A phenylalanine on a β-strand, together with two isoleucines from a neighbouring helix, forms a hydrophobic patch on the target, a TonB C-terminal domain-containing protein from Bacteroidota. Around this patch, the helix presents aspartates and serines, while the strand offers a glutamine, a threonine and a lysine. The binder is a nanobody, numbered sequentially along its chain. All structures and binding effects described here are model predictions, and experiments might show something different.

The target sequence is: MKRLLVLCLLLPVLYASGQKKPFYQIKDEIIGKAIAELDSVSSAPGSAFFREISESNLSGTYVFDITLREKGEVATVFVVNEGANHIAMQNRLKDIVKRYRFGFRVPKGKSYKFQYTFKF

The starting nanobody is: QVQLQESGGGLVQAGDSLRLSCAASGRISDSYIMGWFRQAPGKEREFVAASQYLTYYADSVKGRFTISRNNAKNTVYLQMNSLKPEDTAVYYCVAIRGGSLKYITNPEDYDYWGQGTQVTVSS

The two are predicted to dock like this:
């Protein structure tokens, strides 16, 4: 008569080996991930980024060219609409963005520029 | 300033294909979100598709519509396949400089709008 299959299918608990950040190589994907991450952290009350911008009492619209590189570093922030806002607010936001580190990796020796708009 | 002009609308039968074009004045780049909204009679404006560095689609058009762009020609396209009577609407080309993806489906976040082109899909 048929064997009782006593063996439970133990699905292996797939530990994310995500002690390392995700790695992306395709330019348009990298930029899309960067924009999505900025959208997330700028809207998430629990994030350090959200707290920094909230504490900075910002108003106005800021258009930045942001360059990212290896290890998620922000290499440069260029203000596209310079002169449109109070310089102190612009400088505070620029410093916050310049210190930000993305949660993913990109190829060494390359940089990826994208434009992002902050509205307050 | 960006000015947008749509073309390619018309009357077609269900199952047909149609390609919309949107010519932009002034230089556009990958940093602009370019897209399409539509408005059927008596309805609110509805997000259709957008292109920036990636492409995004409303669920109702995924797999049937394809957005593409040619930045050298300052032109955005909407290829509409397998058209249904429910796709009947005025289609508007839209744009905004630099982007937050969280606003991509909200018509109030787009700074630039074309005049619209009528698409009518008959049974």
């Amino acid at each position: 008569m048929k064997r009782l299959l006593v063996l439970c299918l133990l699905l292996p608990v797939l530990y994310a080996s995500g002690q390392k950040k995700p790695f992306y190589q395709i330019k348009d994907e990298i930029i899309g991930k960067a924009i999505a991450e900025l959208d997330s952290v700028s809207s998430a009350p629990g994030s350090a980024f959200f707290r920094e911008i909230s504490e900075s009492n910002l108003s106005g619209t800021y258009v930045f060219d942001i360059t990212l590189r290896e290890k998620g570093e922000v290499a440069t922030v260029f203000v596209v609409n310079e002169g449109a806002n109070h310089i102190a607010m612009q400088n505070r936001l620029k410093d916050i963005v310049k210190r930000y580190r993305f949660g993913f990796r990109v190829p060494k020796g390359k940089s990826y520029k994208f434009q992002y708009t902050f509205k307050f | 300033q960006v000015q947008l002009q749509e073309s390619g609308g018309g009357l077609v039968q269900a199952g047909d294909s149609l390609r919309l074009s949107c010519a932009a004045s002034g230089r556009i780049s990958d940093s602009y979100i370019m897209g399409w909204f539509r408005q059927a009679p008596g309805k609110e404006r509805e997000f259709v598709a957008a292109s920036q560095y990636l492409t995004y689609y409303a669920d109702s058009v995924k797999g049937r519509f394809t957005i593409s762009r040619n930045n050298a020609k300052n032109t955005v396209y909407l290829q509409m396949n397998s058209l249904k009577p429910e796709d009947t609407a005025v289609y508007y080309c839209v744009a905004i400089r630099g982007g937050s993806l969280k606003y991509i489906t909200n018509p109030e976040d787009y700074d630039y709008w074309g005049q619209g082109t009528q698409v009518t899909v008959s049974s």

Initially, the nanobody's CDR2 sets Tyr53 against target Ile31, Ile35 and Phe114, with a hydrogen bond to the backbone of target Gln115, and rests Leu54 on target Asp28. In CDR1, Ser31 lies against target Gln115. CDR3 spans strand and helix: Arg97 hydrogen-bonds to target Gln115 and Thr117, Leu101 covers target Ile35 and Ala36, and Ser100, Leu101 and Lys102 all hydrogen-bond to target Asp39. Each round mutates the best nanobody so far, called the working design.

The first round introduces Ile33→Thr/Tyr103→Leu, which outperforms the starting nanobody in silico and becomes the working design. Position 33 in CDR1 has no lasting contact with the target in either form. In CDR3, Leu103 settles against target Thr117 and Lys119, whereas the tyrosine had no steady partner, although binder Lys102 loses its backbone hydrogen bond to target Asp39. Leucine plausibly suits the threonine methyl group and the lysine's hydrocarbon stem, but the effects of the two mutations cannot be separated.

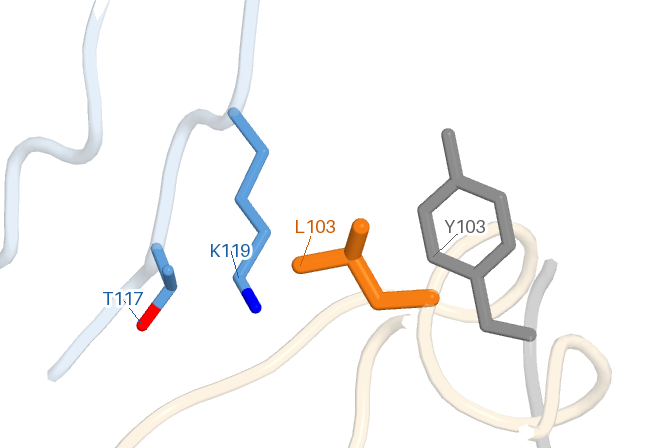
Tyr103→Leu is shown with the old side chain in gray, the new one in orange, and target Thr117 and Lys119 in blue. In every panel, a dashed line is a polar contact in that particular model; a bond that most other predictions lack is treated as absent in the text.

Next, Ile96→Phe in CDR3 outperforms the working design in silico and is kept. The side chain merely exchanges a glancing contact with target Lys119 for one with Thr117. Further along the loop, however, Gly99 gains backbone-to-backbone hydrogen bonds with target Gln115 and Thr117, while Arg97 stops leaning on that glutamine. The phenylalanine may therefore act indirectly, helping CDR3 pair with the target strand.

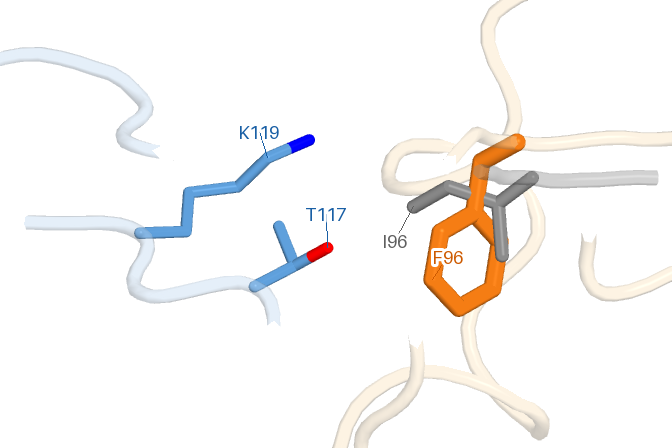
Ile96→Phe is shown beside target Thr117 and Lys119.

With Tyr53→Leu/Asp59→Thr, both in CDR2, the nanobody underperforms by a wide margin in silico, and the pair is dropped. No reliable binding geometry emerges. Binder Asp59 had no steady contact, whereas Tyr53 both covered the hydrophobic patch and bonded to the strand. Leucine is shorter and lacks a hydroxyl, making the loss of tyrosine the likelier cause.

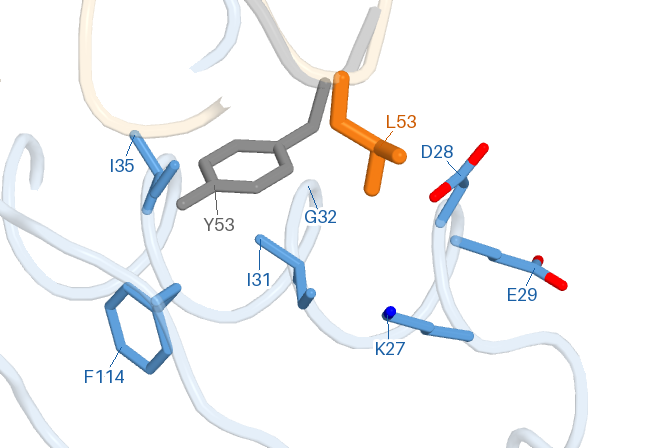
Tyr53→Leu is overlaid on the earlier pose, near target Ile31, Ile35 and Phe114.

Ser31→Asp in CDR1 performs about level with the working design in silico and is not adopted. Aspartate lies against target Gln115 and hydrogen-bonds to it just as serine does, so the added charge brings no evident benefit in this setting.

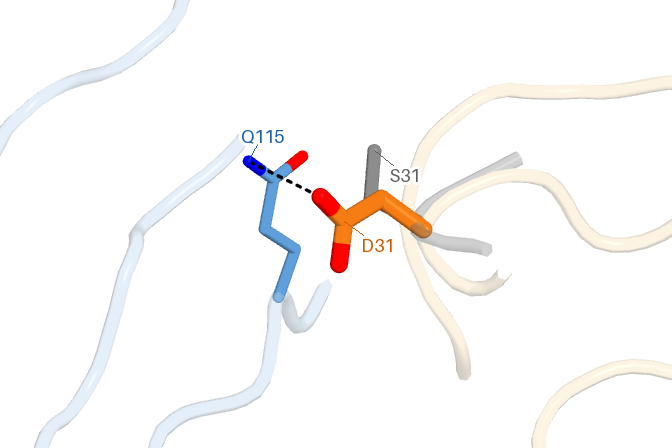
Ser31→Asp is shown next to target Gln115.

The fifth round combines Phe96→Gln/Gly98→Gln/Glu108→Tyr in CDR3 and underperforms heavily in silico, leaving the working design unchanged. The variant cannot be placed on the target with confidence. The original residues made only light contacts: Phe96 with target Thr117, Glu108 with target Lys119, and Gly98 with target Val63 and the strand from Gln115 to Thr117. A side chain at binder position 98 may obstruct this close approach, though removing the helpful Phe96 could also matter.

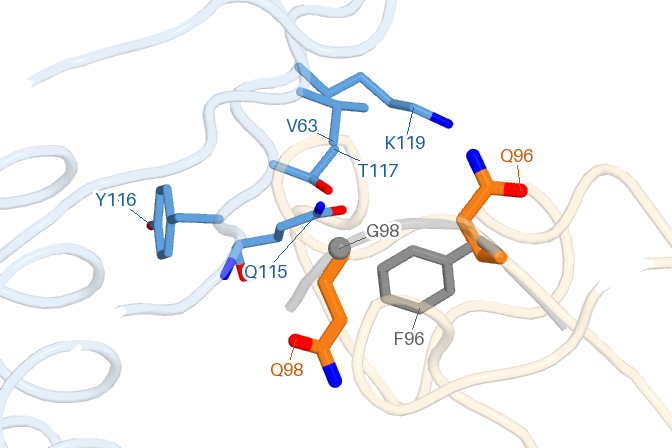
Gly98→Gln and Phe96→Gln are overlaid on the earlier pose, with target Val63, Gln115, Tyr116, Thr117 and Lys119.

Asp30→Glu/Lys102→Arg outperforms the working design in silico, and both mutations are carried forward. Each preserves charge while altering reach. In CDR1, Glu30 forms a salt bridge with target Lys27, where the shorter aspartate had no stable partner. In CDR3, Lys102 had been hydrogen-bonding to target Ser42 and Ser43; Arg102 instead lies against target Asp39 and bonds to it through its own backbone. Either pairing of opposite charges could underlie the gain.

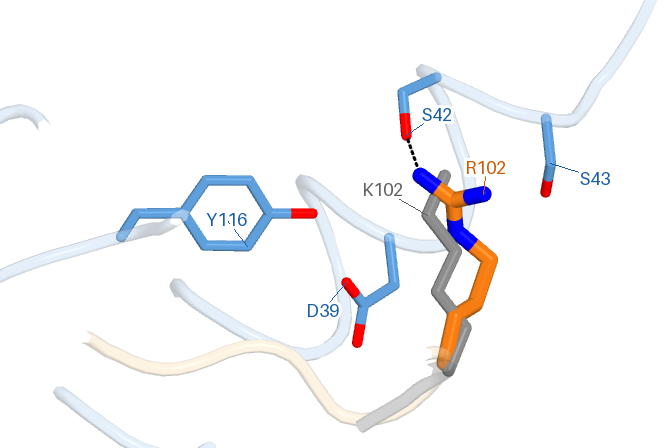
Lys102→Arg is shown among target Asp39, Ser42, Ser43 and Tyr116.

In the seventh round, Ser31→Asp/Tyr32→Trp/Thr105→Ser outperforms the working design in silico and replaces it. In CDR1, Asp31 stays against target Gln115 but sits near the like-charged target Asp65, and Trp32 brushes Gln115, where tyrosine had no steady contact. Position 105 in CDR3 remains without a partner. Elsewhere, binder Gln52 and Gly98 gain hydrogen bonds to target Gln115, and Gly99 gains one to target Thr117, while the salt bridge from binder Glu30 disappears. Better bonding along the strand may outweigh the electrostatic costs. Since Asp31 alone was neutral earlier, the benefit probably involves the other mutations or the combination.

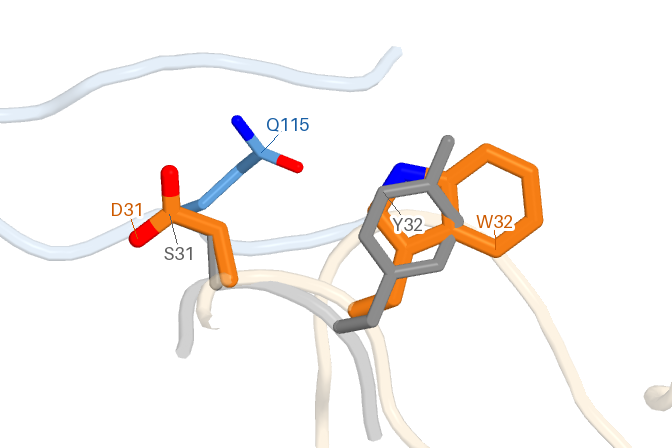
Ser31→Asp and Tyr32→Trp are shown with target Gln115.

Changing the same CDR1 position again, Asp31→Gln markedly underperforms in silico and is discarded. Glutamine keeps the packing against target Gln115, adds a hydrogen bond to it and removes the like-charge pairing with target Asp65. Binder Arg102 also regains a backbone bond to target Asp39. These changes look favorable, so the contacts do not explain the result.

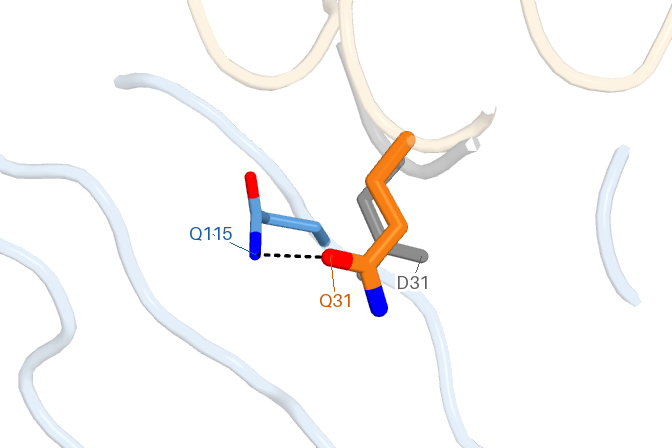
Asp31→Gln is shown beside target Gln115.

Leu101→Asn, alone in CDR3, underperforms severely in silico, so leucine stays. It had packed against Ile35, Ala36 and Asp39 on the target helix while its backbone bonded to that aspartate; with asparagine, no dependable complex is predicted. The two side chains are similar in size, which suggests that a polar amide is poorly suited to the nonpolar surface leucine covers.

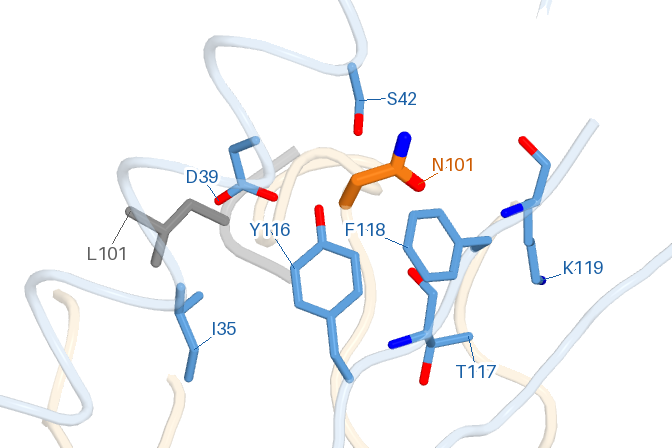
Leu101→Asn is superimposed on the earlier pose, near target Ile35, Asp39, Tyr116 and Phe118.

The tenth round tries Gly98→Pro/Leu101→Trp/Asp109→Pro, which greatly underperforms in silico and is set aside. Its position on the target is uncertain. Within CDR3, Gly98 had bonded through its backbone to target Gln115, and Asp109 had held target Lys119 by a backbone hydrogen bond and a salt bridge. Proline restricts the backbone and removes its amide hydrogen, while tryptophan may be too large for Leu101's place on the target helix. Any of these could be responsible.

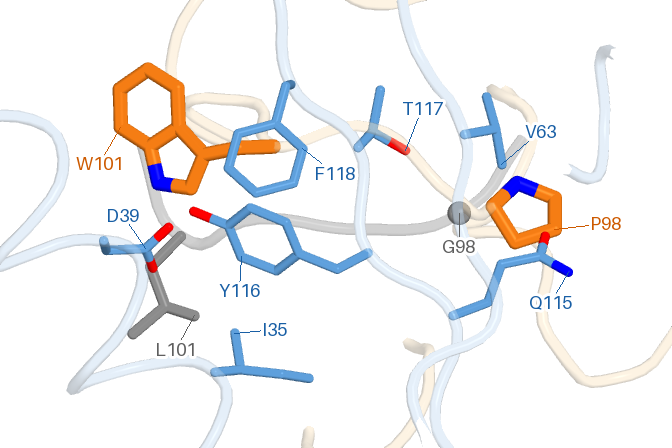
Leu101→Trp and Gly98→Pro are laid onto the earlier pose, with target Ile35, Asp39, Val63 and Gln115.

Tyr53→Ala/Gly99→Tyr roughly matches the working design in silico and is not carried forward. Ala53 in CDR2 retains contact only with target Ile31, but Tyr99 in CDR3 now covers target Ile31, Ile35 and Phe114 while pairing its backbone with target Gln115 and Thr117. Binder Gln52 and Gly98 lose their bonds to the strand, whereas Leu54 gains packing against target Gly32 and Arg102 a backbone bond to target Asp39. The new tyrosine appears to stand in for the old, implying that the patch can accept a ring from either loop.

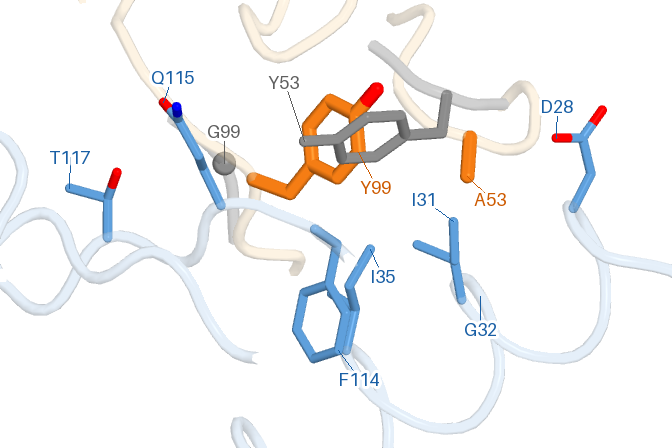
Gly99→Tyr and Tyr53→Ala are shown with target Ile31, Ile35, Phe114, Gln115 and Thr117.

The CDR3 variant Gly98→Phe/Leu101→Thr/Arg102→Pro underperforms sharply in silico and is rejected. It has no convincing placement, so only the old contacts offer clues. Phenylalanine adds bulk where Gly98 bonded to target Gln115, threonine offers the helix less nonpolar surface than Leu101, and proline replaces an arginine that rested on target Asp39 and Ser43.

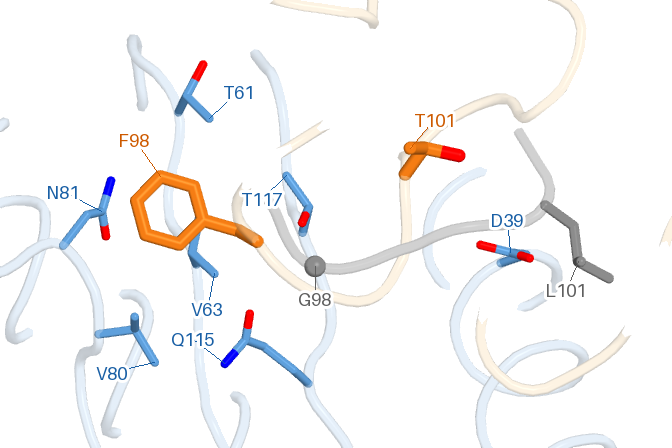
Gly98→Phe and Leu101→Thr are overlaid on the earlier pose, near target Asp39, Val63, Val80 and Gln115.

In the thirteenth round, Tyr53→Ser/Ser100→His/Leu103→Asp underperforms by a large margin in silico, and the working design stands. The predicted complex is unreliable. Serine removes the CDR2 ring from the patch with nothing to replace it. Histidine may not fit where the small Ser100 bonded to target Asp39 and lay against Tyr116. Asp103 could in principle attract target Lys119, but it sacrifices leucine's nonpolar surface. The individual costs remain unresolved.

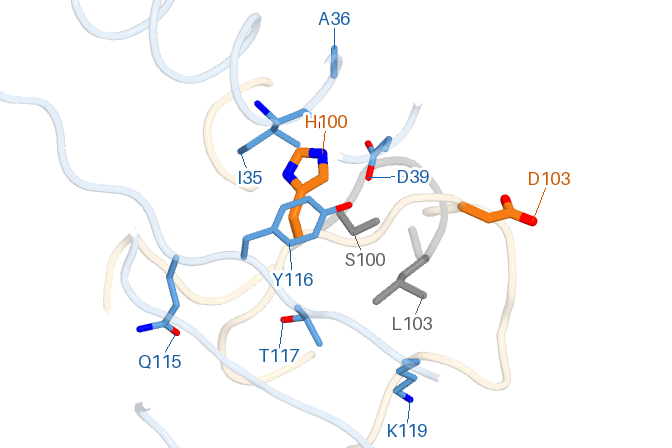
Ser100→His and Leu103→Asp are superimposed on the earlier pose, with target Asp39, Tyr116, Thr117 and Lys119.

Arg97→Glu/Gly99→His/Ser105→Thr, all in CDR3, strongly underperforms in silico and is not kept. Despite its reversed charge, Glu97 preserves the packing against target Val63 and the backbone bond to Thr117, and binder position 105 still has no steady contact. His99 reaches target Ile35 and bonds to the strand backbone, but binder Gln52 and Tyr53 lose their hydrogen bonds to target Gln115. Histidine may be competing with CDR2 for the same spot, although the charge reversal could also contribute.

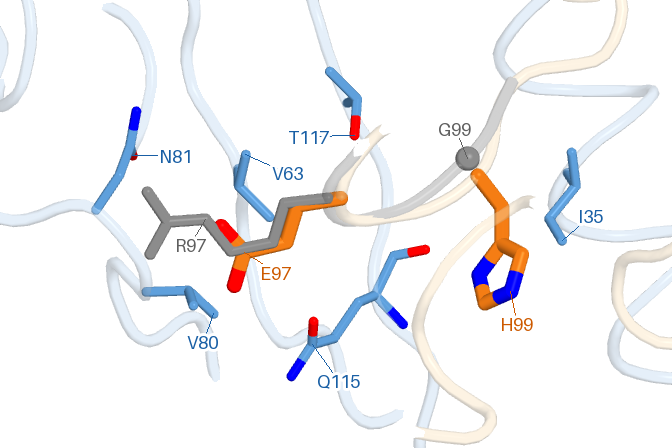
Gly99→His and Arg97→Glu are shown near target Ile35, Val63, Gln115 and Thr117.

With Asp31→Ser/Gly99→Phe, the nanobody substantially underperforms in silico, and neither mutation is retained. No trustworthy arrangement is found. Serine at binder position 31, beside target Gln115, was earlier interchangeable with aspartate, so suspicion falls on replacing Gly99, which paired with target Thr117. A ring was tolerated here when binder position 53 was alanine; with Tyr53 present, the two rings may crowd each other.

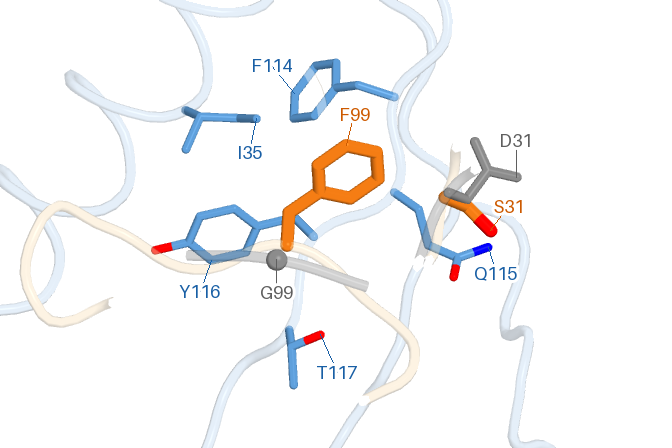
Gly99→Phe and Asp31→Ser are laid onto the earlier pose, with target Ile35, Phe114, Gln115 and Thr117.

The sixteenth round, Gly98→Asn/Leu101→Trp/Asp109→Ser, underperforms heavily in silico and is abandoned. The binding mode is undefined. Serine cannot reproduce Asp109's salt bridge to target Lys119, asparagine adds a side chain close to the target strand, and tryptophan again enlarges the residue facing the helix. Because this variant contains no new proline, backbone rigidity is unlikely to be the only difficulty at these CDR3 positions.

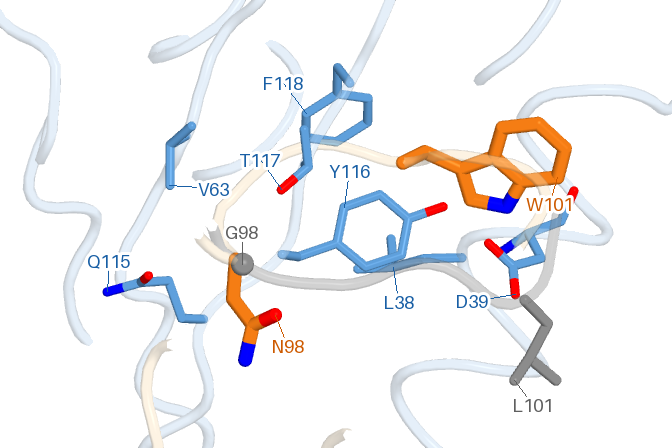
Leu101→Trp and Gly98→Asn are overlaid on the earlier pose, near target Leu38, Asp39, Val63 and Gln115.

Leu101→Tyr/Arg102→Tyr greatly underperforms the working design in silico and does not replace it. The original CDR3 pair lay along target Ile35, Ala36, Asp39 and Ser43, whereas the variant cannot be positioned reliably. Two rigid rings may fit this helical face poorly, and the positive charge beside target Asp39 is lost as well.

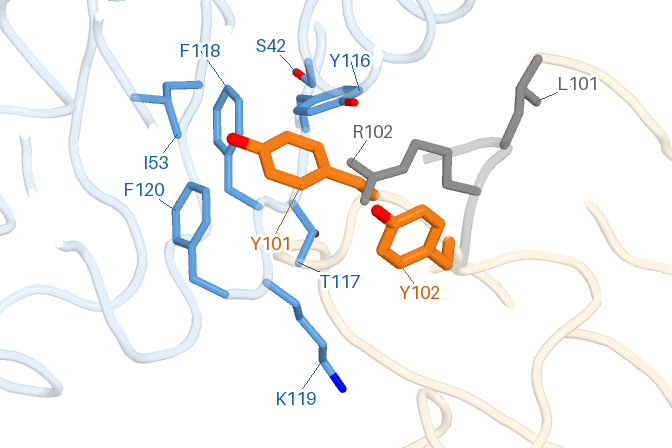
Leu101→Tyr and Arg102→Tyr are superimposed on the earlier pose, with target Ser42, Tyr116, Phe118 and Phe120.

The best design overall is therefore that of the seventh round, carrying Asp30→Glu/Ser31→Asp/Tyr32→Trp/Ile33→Thr/Ile96→Phe/Lys102→Arg/Tyr103→Leu/Thr105→Ser. It far outperforms the starting nanobody in silico, and its interface is predicted with confidence.

Its sequence is: QVQLQESGGGLVQAGDSLRLSCAASGRISEDWTMGWFRQAPGKEREFVAASQYLTYYADSVKGRFTISRNNAKNTVYLQMNSLKPEDTAVYYCVAFRGGSLRLISNPEDYDYWGQGTQVTVSS

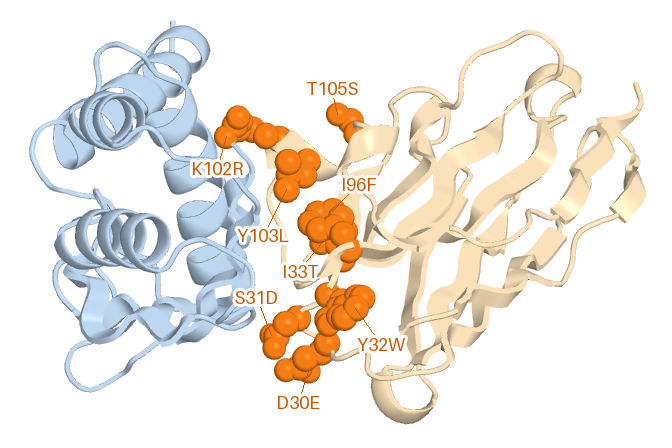
The final complex is shown with the target in pale blue, the binder in pale orange, and side chains that differ from the start as orange spheres.

The predictions favor a binder that covers the hydrophobic patch while engaging both strand and helix. Target Ile31, Ile35 and Phe114 are best served by a single aromatic ring, supplied by binder Tyr53 or, about equally well, by Tyr99 when position 53 is alanine. Target Gln115 and Thr117 take backbone hydrogen bonds from binder residues 97 to 99, an arrangement apparently helped by Phe96 and by glycine at 98. Against the helix, the favored binder residues are a small hydrogen-bonding Ser100 at target Asp39, an aliphatic Leu101 over target Ile35 and Ala36, and a long, positive Arg102. Target Lys119 is met by nonpolar packing from binder Leu103 and salt bridges from Asp109 and Asp111.

The predictions most directly disfavor asparagine at binder position 101 and, for reasons the contacts leave unclear, glutamine at 31. Combined mutations also argue, less decisively, against removing Tyr53 without a replacement ring, enlarging position 99 while Tyr53 remains, giving position 98 a side chain, placing an aromatic residue at 101, or giving up the acid at 109.